# An antibody Fv against a bacterial DNA-binding protein

The target, a bacterial DNA-binding protein: MQDNTDKLLNDKQVAKLISLSPQWVRSQRHKRKNGLNHTLTIKPVMIGKSPRYRQSDVYSWLADLPLG

The starting Fv, with heavy (HC) and light (LC) chains each numbered sequentially: VH: QVQLQQSGPELEKPGASVKISCKASGYTSTVYTMNWVKQSHGKSLEWIGLIAPHLGVTSYNQKFRGKATLTVDKSSSTAYMDLLSLTSEDSAVYFCARDVGLTTSENYWGSGTPVTVSS VL: DIELTQSPAIMSASPGEKVTMTCSASSSVDDVHWYQQKSGTSPKRWIYDTSKLESGVPGRFSGSGSGNSYSLTISSVEAEDDATYYCQQTYSDPYTFGSGTKVEIK

The predicted pose of the binder on its target:
Amino acid sequence: MQDNTDKLLNDKQVAKLISLSPQWVRSQRHKRKNGLNHTLTIKPVMIGKSPRYRQSDVYSWLADLPLG
Amino acid sequence: QVQLQQSGPELEKPGASVKISCKASGYTSTVYTMNWVKQSHGKSLEWIGLIAPHLGVTSYNQKFRGKATLTVDKSSSTAYMDLLSLTSEDSAVYFCARDVGLTTSENYWGSGTPVTVSS
Amino acid sequence: DIELTQSPAIMSASPGEKVTMTCSASSSVDDVHWYQQKSGTSPKRWIYDTSKLESGVPGRFSGSGSGNSYSLTISSVEAEDDATYYCQQTYSDPYTFGSGTKVEIK
């Protein structure tokens, strides 16, 4: 039976999905948290102190990016 | 503009099921997550869960597992919520809402679908 | 589940008054969001990430707080501010909303 549950992705998994580095993902999370200019506008869901990104949010973010 | 059109009011008997629709339209992509929220009269808002239409995946508030089932028809850009085994405690206004998890995107809500479960 | 308790449940204010409402979390979160809901309408996200105003929200609104304690302030209320305000956390699943503060403008 296929798994229909939305996945919570770590920085490496997000980076692979969007073709960027895990360091870029961490930097964007820091910038977002501190009110600095940032591109990754996803608020992570926390498991304890570990940030995770919903796979569904990553895909929504990708779909919303300007093509330019 | 993105618009979320919800199906009309429902009146049902205890033990019945109801299926509520939420159709997305607009000139931007329709691949966004769709969240569902319950608002009981005189009570606050409760997050039921979400479905990602383009992925067909879901995440549920454990409180609503077995009560609510979220599905999507990608061809019509319509999300559905089935409420099963209705009781009077299911009487509420049910909202669909886009992109609750994206903090800088526009946050769109449907107008709500009242569900009344009579005895 | 993280419970959000809002206070007061109901308040009255005259135009021009400063009003402040609070949102208390049962365990520490990173941010809260605030929604405005007018009678007979759907909620609208009003303030996100504690202090950031949504587009079109008047500057008289502000949000602050950290950890367990957050607030929404209207520096000089206007008649159009008559609504119920809900806080929300998206820190951990399930997302939860506060009990609401109904603001009645006299």

Every structure and outcome here is a prediction, with no measured affinity behind it.

## HC CDR2 and the target's N-terminal loop

We begin with HC Leu55Phe, Val57Ser and Thr58Gln. If this trio is tested, it should come out far ahead of the starting design in predicted binding. HC Phe55 lies against the target's helical Gln55, Ser56 and Tyr59, as leucine did, and adds a backbone hydrogen bond to Asn4. HC Ser57 keeps valine's contact with the target's Asn4 and Asp6 while gaining a hydrogen bond to Asp6. HC Gln58 preserves the backbone pairing with that loop. A hydroxyl plausibly suits this polar spot, though we cannot divide the credit. All three mutations enter the parent sequence, our best design so far.

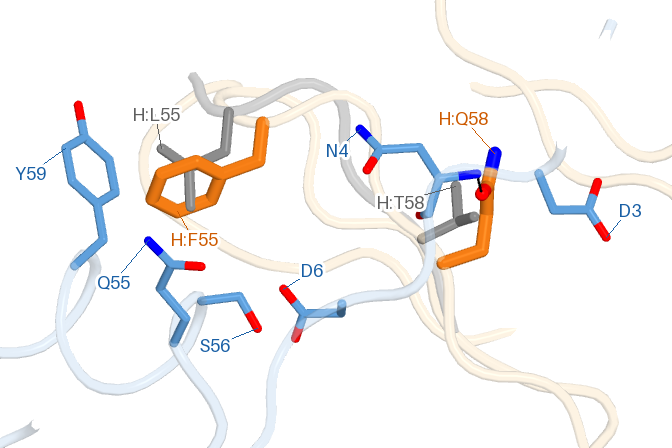
HC Leu55Phe and Thr58Gln near the target's Asn4, Asp6 and Tyr59, with old side chains gray, new ones orange and target residues blue. Here and below, any dashes link polar atoms that lie close in one sampled model; some don't hold up in repeat predictions, and the text doesn't count them.

Round two tries HC Ser57Glu. Predicted binding strength for this variant seems far lower than for the parent sequence. Serine hydrogen-bonded to the target's Asp6; with glutamate, no reliable bound arrangement emerges. A longer, negative side chain beside an aspartate probably brings both crowding and repulsion.

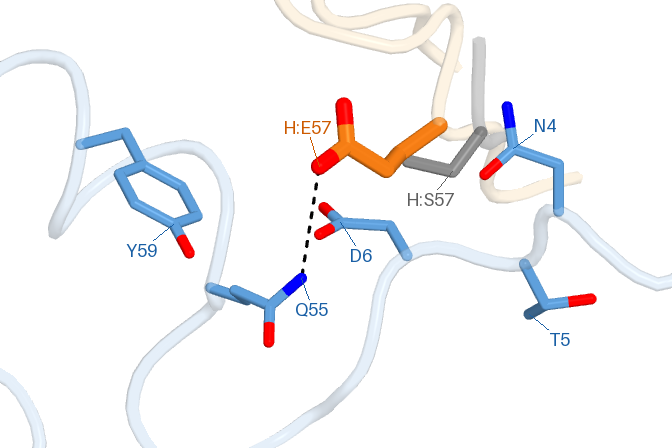
HC Ser57Glu with the target's Asn4, Thr5 and Asp6.

## The CDR3 loops and their neighbors

Next comes LC Tyr95Glu. Owing to this mutation, the modelled complex weakens sharply. The CDR3 tyrosine hydrogen-bonded to the target's Arg54, and you might expect an acid to pair even better. Yet the variant cannot be placed with confidence, which suggests that the ring's reach or bulk matters more than added charge.

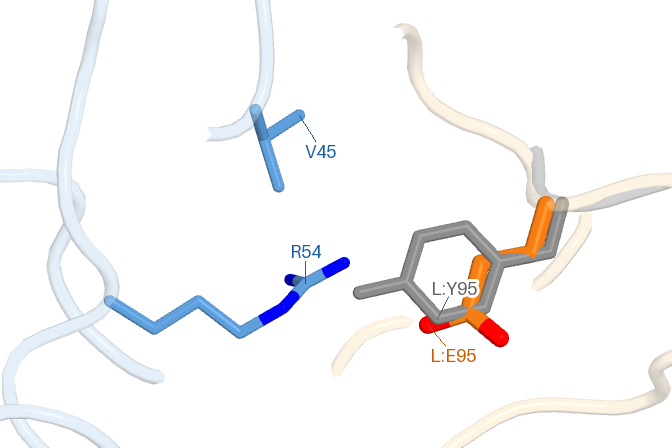
LC Tyr95Glu, laid onto the parent's pose, with the target's Val45 and Arg54.

Introduce HC Tyr32Phe with LC Thr90Asp and Ser92Arg, and what you get is a steep decline in predicted binding. Phenylalanine lacks the hydroxyl that HC Tyr32, in CDR1, offered the target's Asp64. LC Thr90 hydrogen-bonded to the target's Lys43, while LC Ser92 only grazed Val45 and Met46. The variant's docking is uncertain, so any of the three could be responsible.

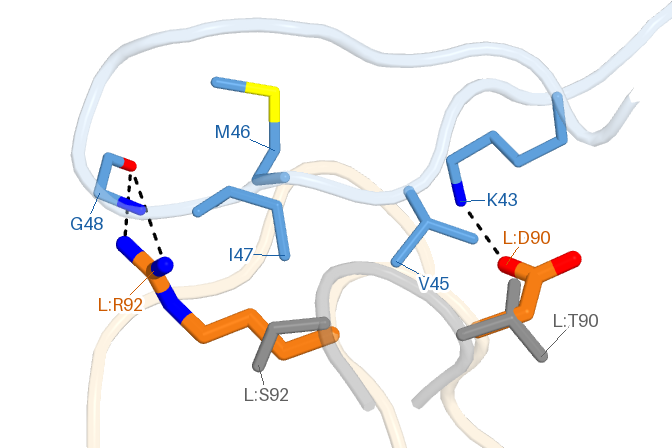
LC Thr90Asp and Ser92Arg with the target's Lys43, Val45 and Met46.

If HC Gly101Arg and Ser105Phe are tested with LC Asp49Asn, the computed result should come out far behind the parent sequence. The two small CDR3 residues only brushed the target, and their bulky replacements find no lasting contact. LC Asn49, now neutral, gives up a salt bridge to the target's Arg32, and HC Thr104 leaves the target's Thr41. Extra bulk appears to buy nothing here.

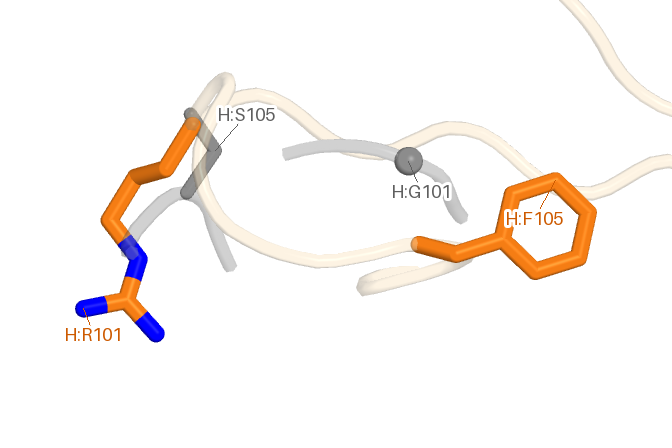
HC Gly101Arg and Ser105Phe, with the old binder laid onto the new pose and no target residue near enough to draw.

## Around the target's Tyr59 and Arg54

Round six combines HC Phe55Tyr and Gly56Ala with LC Asp93His. Binding strength for this variant is predicted to be far below the parent's, and no convincing complex forms. Both HC residues made backbone hydrogen bonds to the target's Asn4, and glycine may permit a turn that alanine resists. Histidine also removes the negative charge that paired LC Asp93 with the target's Arg54.

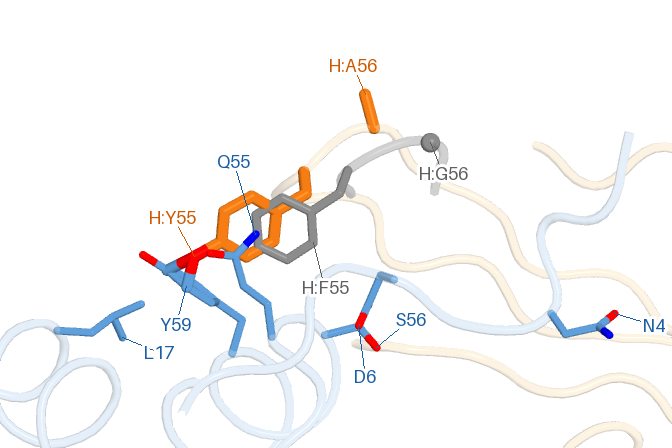
HC Phe55Tyr and Gly56Ala with the target's Asn4, Gln55, Ser56 and Tyr59.

Now take HC Leu50Phe with LC Asp30Tyr and Tyr91Phe. Owing to this set, the complex is expected to weaken greatly, and its geometry is unresolved. HC Leu50 rested against the target's Arg54, LC Asp30 formed a salt bridge with Lys43, and LC Tyr91 met Met46 through both backbone bonding and packing. Lost charge pairing or crowding at Arg54 could each contribute.

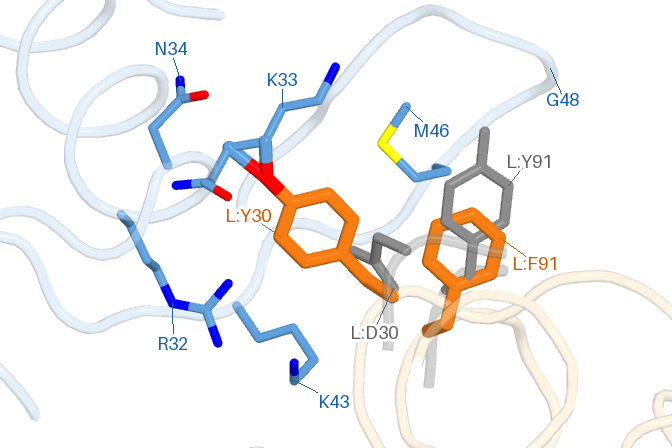
LC Tyr91Phe and Asp30Tyr with the target's Arg32, Lys43 and Met46.

Introduce HC Phe55Arg and Ser59Leu, and you get a large drop in modelled binding. Arginine keeps the backbone bond to the target's Asn4 but loses the ring's packing on Gln55, Ser56 and Tyr59. Leucine cannot replace serine's hydrogen bond to the target's Arg54, and HC Ser57 lets go of Asp6. New contacts from HC Tyr32 and Thr33 to the target's helix apparently fail to compensate.

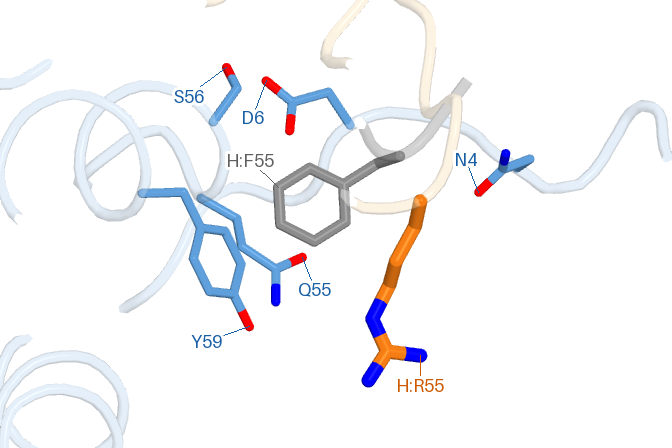
HC Phe55Arg with the target's Asn4, Gln55, Ser56 and Tyr59.

## HC CDR1 and the rim

If HC Ser29Phe and LC Ser92Asn are tested together, they should come out ahead of the parent sequence in predicted binding. HC position 29 has no stable target contact either way, and LC position 92 still just skims the target's Val45 and Met46. Elsewhere, HC Thr69 reaches the target's Met1 while HC Leu102 leaves Ile42. These contacts don't explain the gain. Both mutations carry forward.

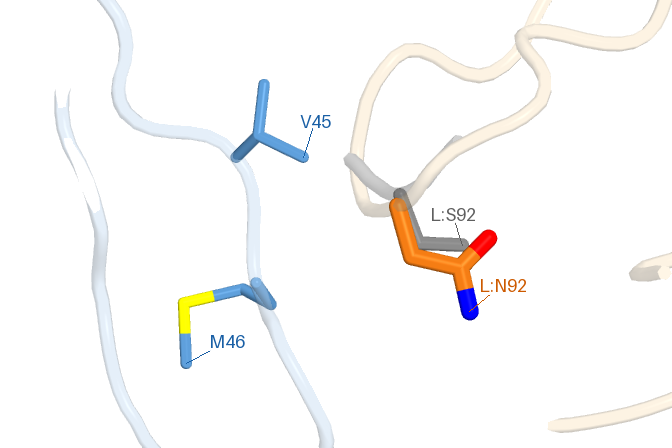
LC Ser92Asn with the target's Val45 and Met46.

Round ten pairs HC Tyr32Arg with Ser57Thr. Predicted binding strength for this variant seems lower than for the new parent. Arginine forms a salt bridge with the target's Asp64, but gives up tyrosine's packing on Ser60 and Asp64. Threonine keeps the hydrogen bond to the target's Asp6 and adds contact with Thr5, while HC Phe55 loses its bond to Asn4. So a new salt bridge need not mean a better design.

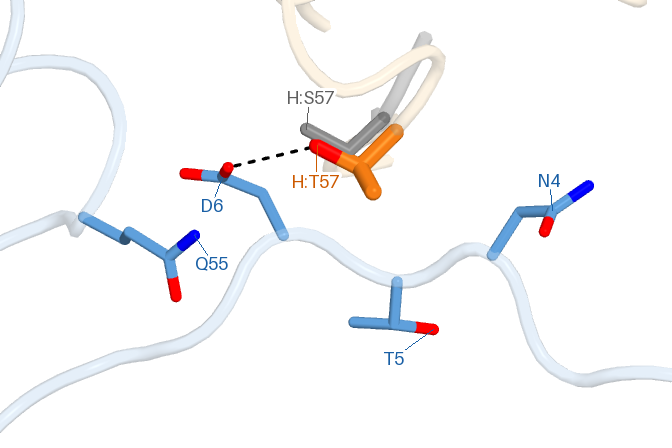
HC Ser57Thr with the target's Asn4, Thr5 and Asp6.

Next are HC Thr30Ile and Leu50Ile with LC Asp49Val. Owing to these mutations, the computed complex weakens substantially. The isoleucines behave much like their predecessors, HC Ile30 glancing off the target's Tyr59 and HC Ile50 resting on Arg54. Valine forfeits the salt bridge to the target's Arg32. Hydrogen bonds from HC His54 to the target's Tyr59 and from the LC Thr90 backbone to Lys43 also vanish, despite gains in HC CDR3, so the cost may be spread out.

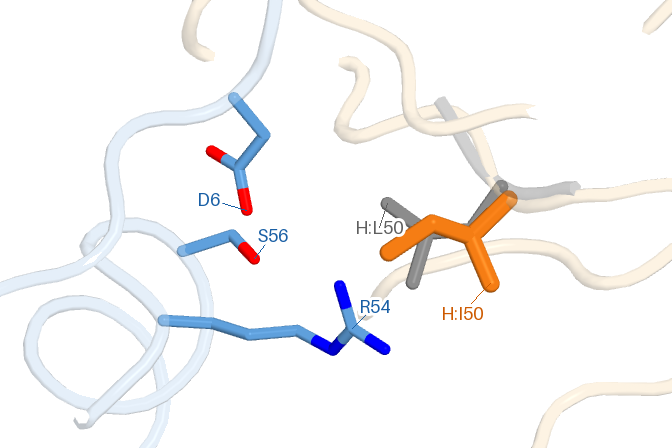
HC Leu50Ile with the target's Asp6, Arg54 and Ser56.

## Near the target's Asp6 and Lys43

Introduce HC Ala52Asp and Gly56Gln with LC Asn92Ser, and what you get is a major decline in predicted binding, without a trustworthy structure. All three original residues touched the target only lightly. LC Ser92 was tolerated earlier, so suspicion falls on HC CDR2: an acid arrives near the target's Asp6, and the glycine beside Asn4 gains a side chain.

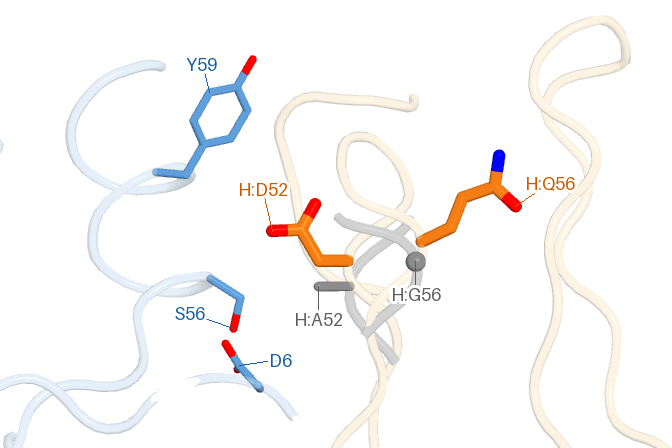
HC Ala52Asp and Gly56Gln with the target's Asp6, Ser56 and Tyr59.

If HC Gln58Tyr and Leu102Asp are tested, the prediction is that they come out far behind the parent sequence. HC Gln58 paired its backbone with the target's Asn4 and Asp6 and also bonded to the Asn4 backbone, while HC Leu102 leaned on Lys43. Aspartate might seem a natural partner for that lysine, but the target's Asp57 is nearby too. With no dependable model of the complex, we cannot separate the two effects.

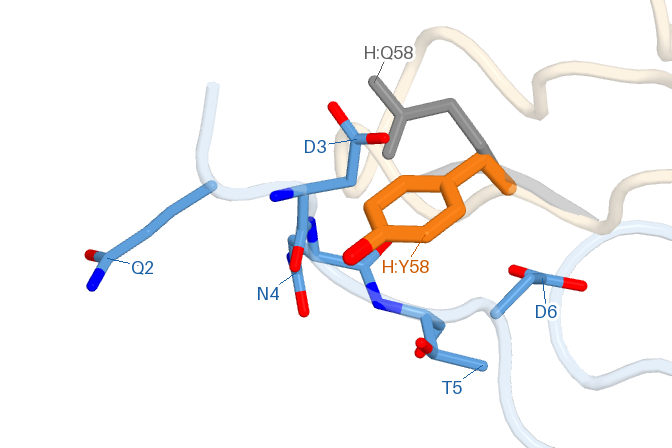
HC Gln58Tyr, laid onto the parent's pose, with the target's Asp3, Asn4 and Asp6.

Round fourteen brings HC Tyr32Val and Leu50Ala with LC Tyr91Ile. Expected binding strength for this variant is much lower than for the parent, and its placement is doubtful. All three side chains shrink, plausibly withdrawing support from the target's Ser60 and Asp64, Arg54, and Met46, respectively.

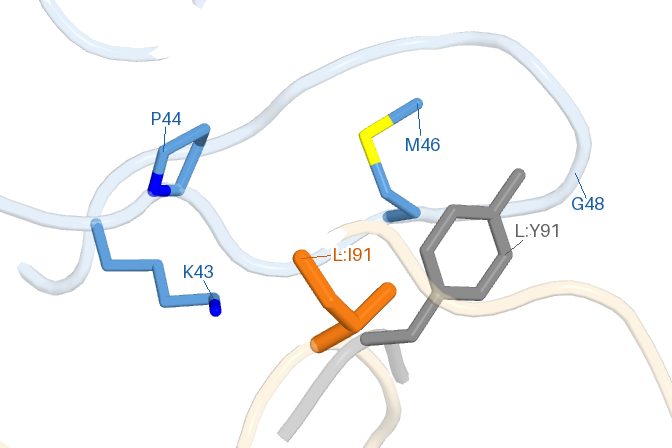
LC Tyr91Ile with the target's Lys43, Pro44 and Met46.

Now consider HC Leu102Gln alone. Owing to this mutation, the predicted complex strengthens. Leucine simply lay against the target's Lys43. Glutamine contacts Ile42, Lys43 and Asp57, and hydrogen-bonds to the Lys43 backbone and to Asp57. A neutral amide, able to donate and accept hydrogen bonds, seems well matched to this mixed-charge patch.

The gain comes even though HC Asp99 now sits near the target's like-charged Asp57 and LC Asp49 loses its salt bridge to Arg32. That bridge is therefore probably not essential. HC Gln102 joins the parent sequence.

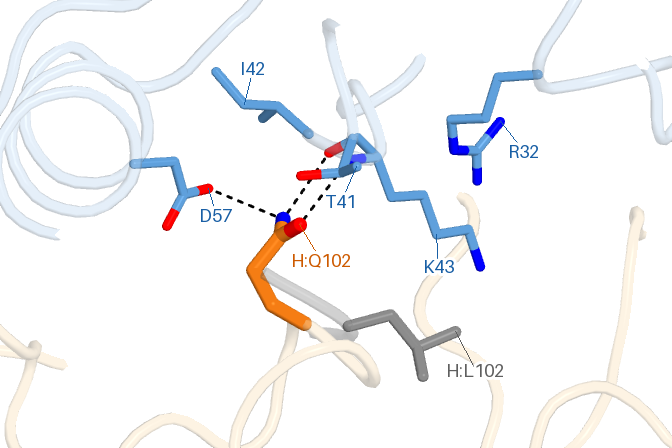
HC Leu102Gln with the target's Ile42, Lys43 and Asp57.

Introduce HC Ser57Ile, and what you get is a large fall in computed binding. Isoleucine packs against the target's Asp6, Ser56 and Tyr59, but loses the Asn4 contact and cannot hydrogen-bond to Asp6. HC Tyr32 also loses its bond to the target's Asp64. Read alongside valine, glutamate and threonine, this points to a preference for a small hydroxyl side chain.

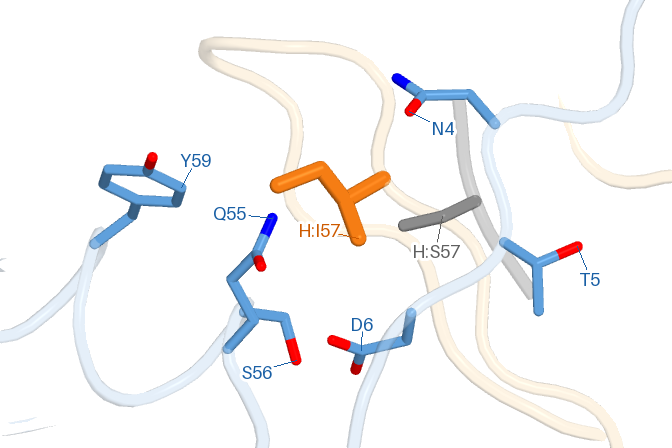
HC Ser57Ile with the target's Asn4, Asp6, Ser56 and Tyr59.

## What this target wants

The best design comes from round fifteen and carries HC Ser29Phe, Leu55Phe, Val57Ser, Thr58Gln and Leu102Gln, plus LC Ser92Asn. Its interface is confidently modelled, and its predicted binding is far better than at the start.

Its sequence: VH: QVQLQQSGPELEKPGASVKISCKASGYTFTVYTMNWVKQSHGKSLEWIGLIAPHFGSQSYNQKFRGKATLTVDKSSSTAYMDLLSLTSEDSAVYFCARDVGQTTSENYWGSGTPVTVSS VL: DIELTQSPAIMSASPGEKVTMTCSASSSVDDVHWYQQKSGTSPKRWIYDTSKLESGVPGRFSGSGSGNSYSLTISSVEAEDDATYYCQQTYNDPYTFGSGTKVEIK

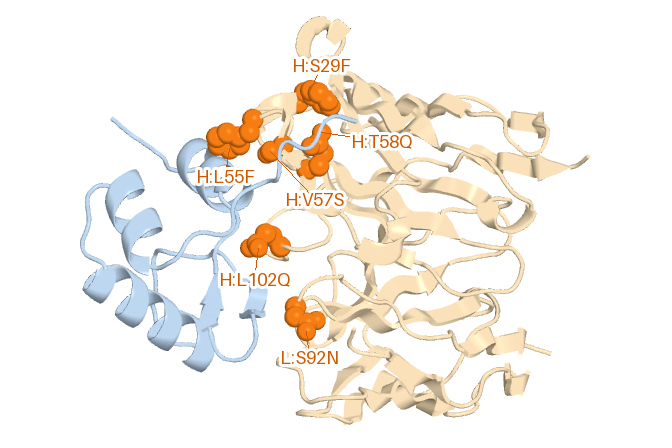
The whole final complex, with the target pale blue, the binder pale orange and side chains that differ from the start as orange spheres.

The predictions favor an HC CDR2 that pairs its backbone with the target's Asn4 and Asp6, with glycine at HC 56 and serine at HC 57. Along the target's helix, they favor phenylalanine at HC 55 against Tyr59 and tyrosine at HC 32 bonding to Asp64.

The target's basic residues get mixed company. Arg54 is held by HC Leu50 and Ser59 with LC Asp93 and Tyr95. Lys43 is held by LC Asp30 and Thr90, with the neutral HC Gln102 bridging to Asp57. Nearby, LC Tyr91 covers the target's Met46.

The clearest things to avoid are an acid or a bulky hydrophobe at HC 57, and glutamate in place of LC Tyr95. Other preferences are less certain where mutations came in groups. Overall, the predictions favor keeping the aromatic contacts and fitting neutral hydrogen-bonding side chains to the target's polar patches.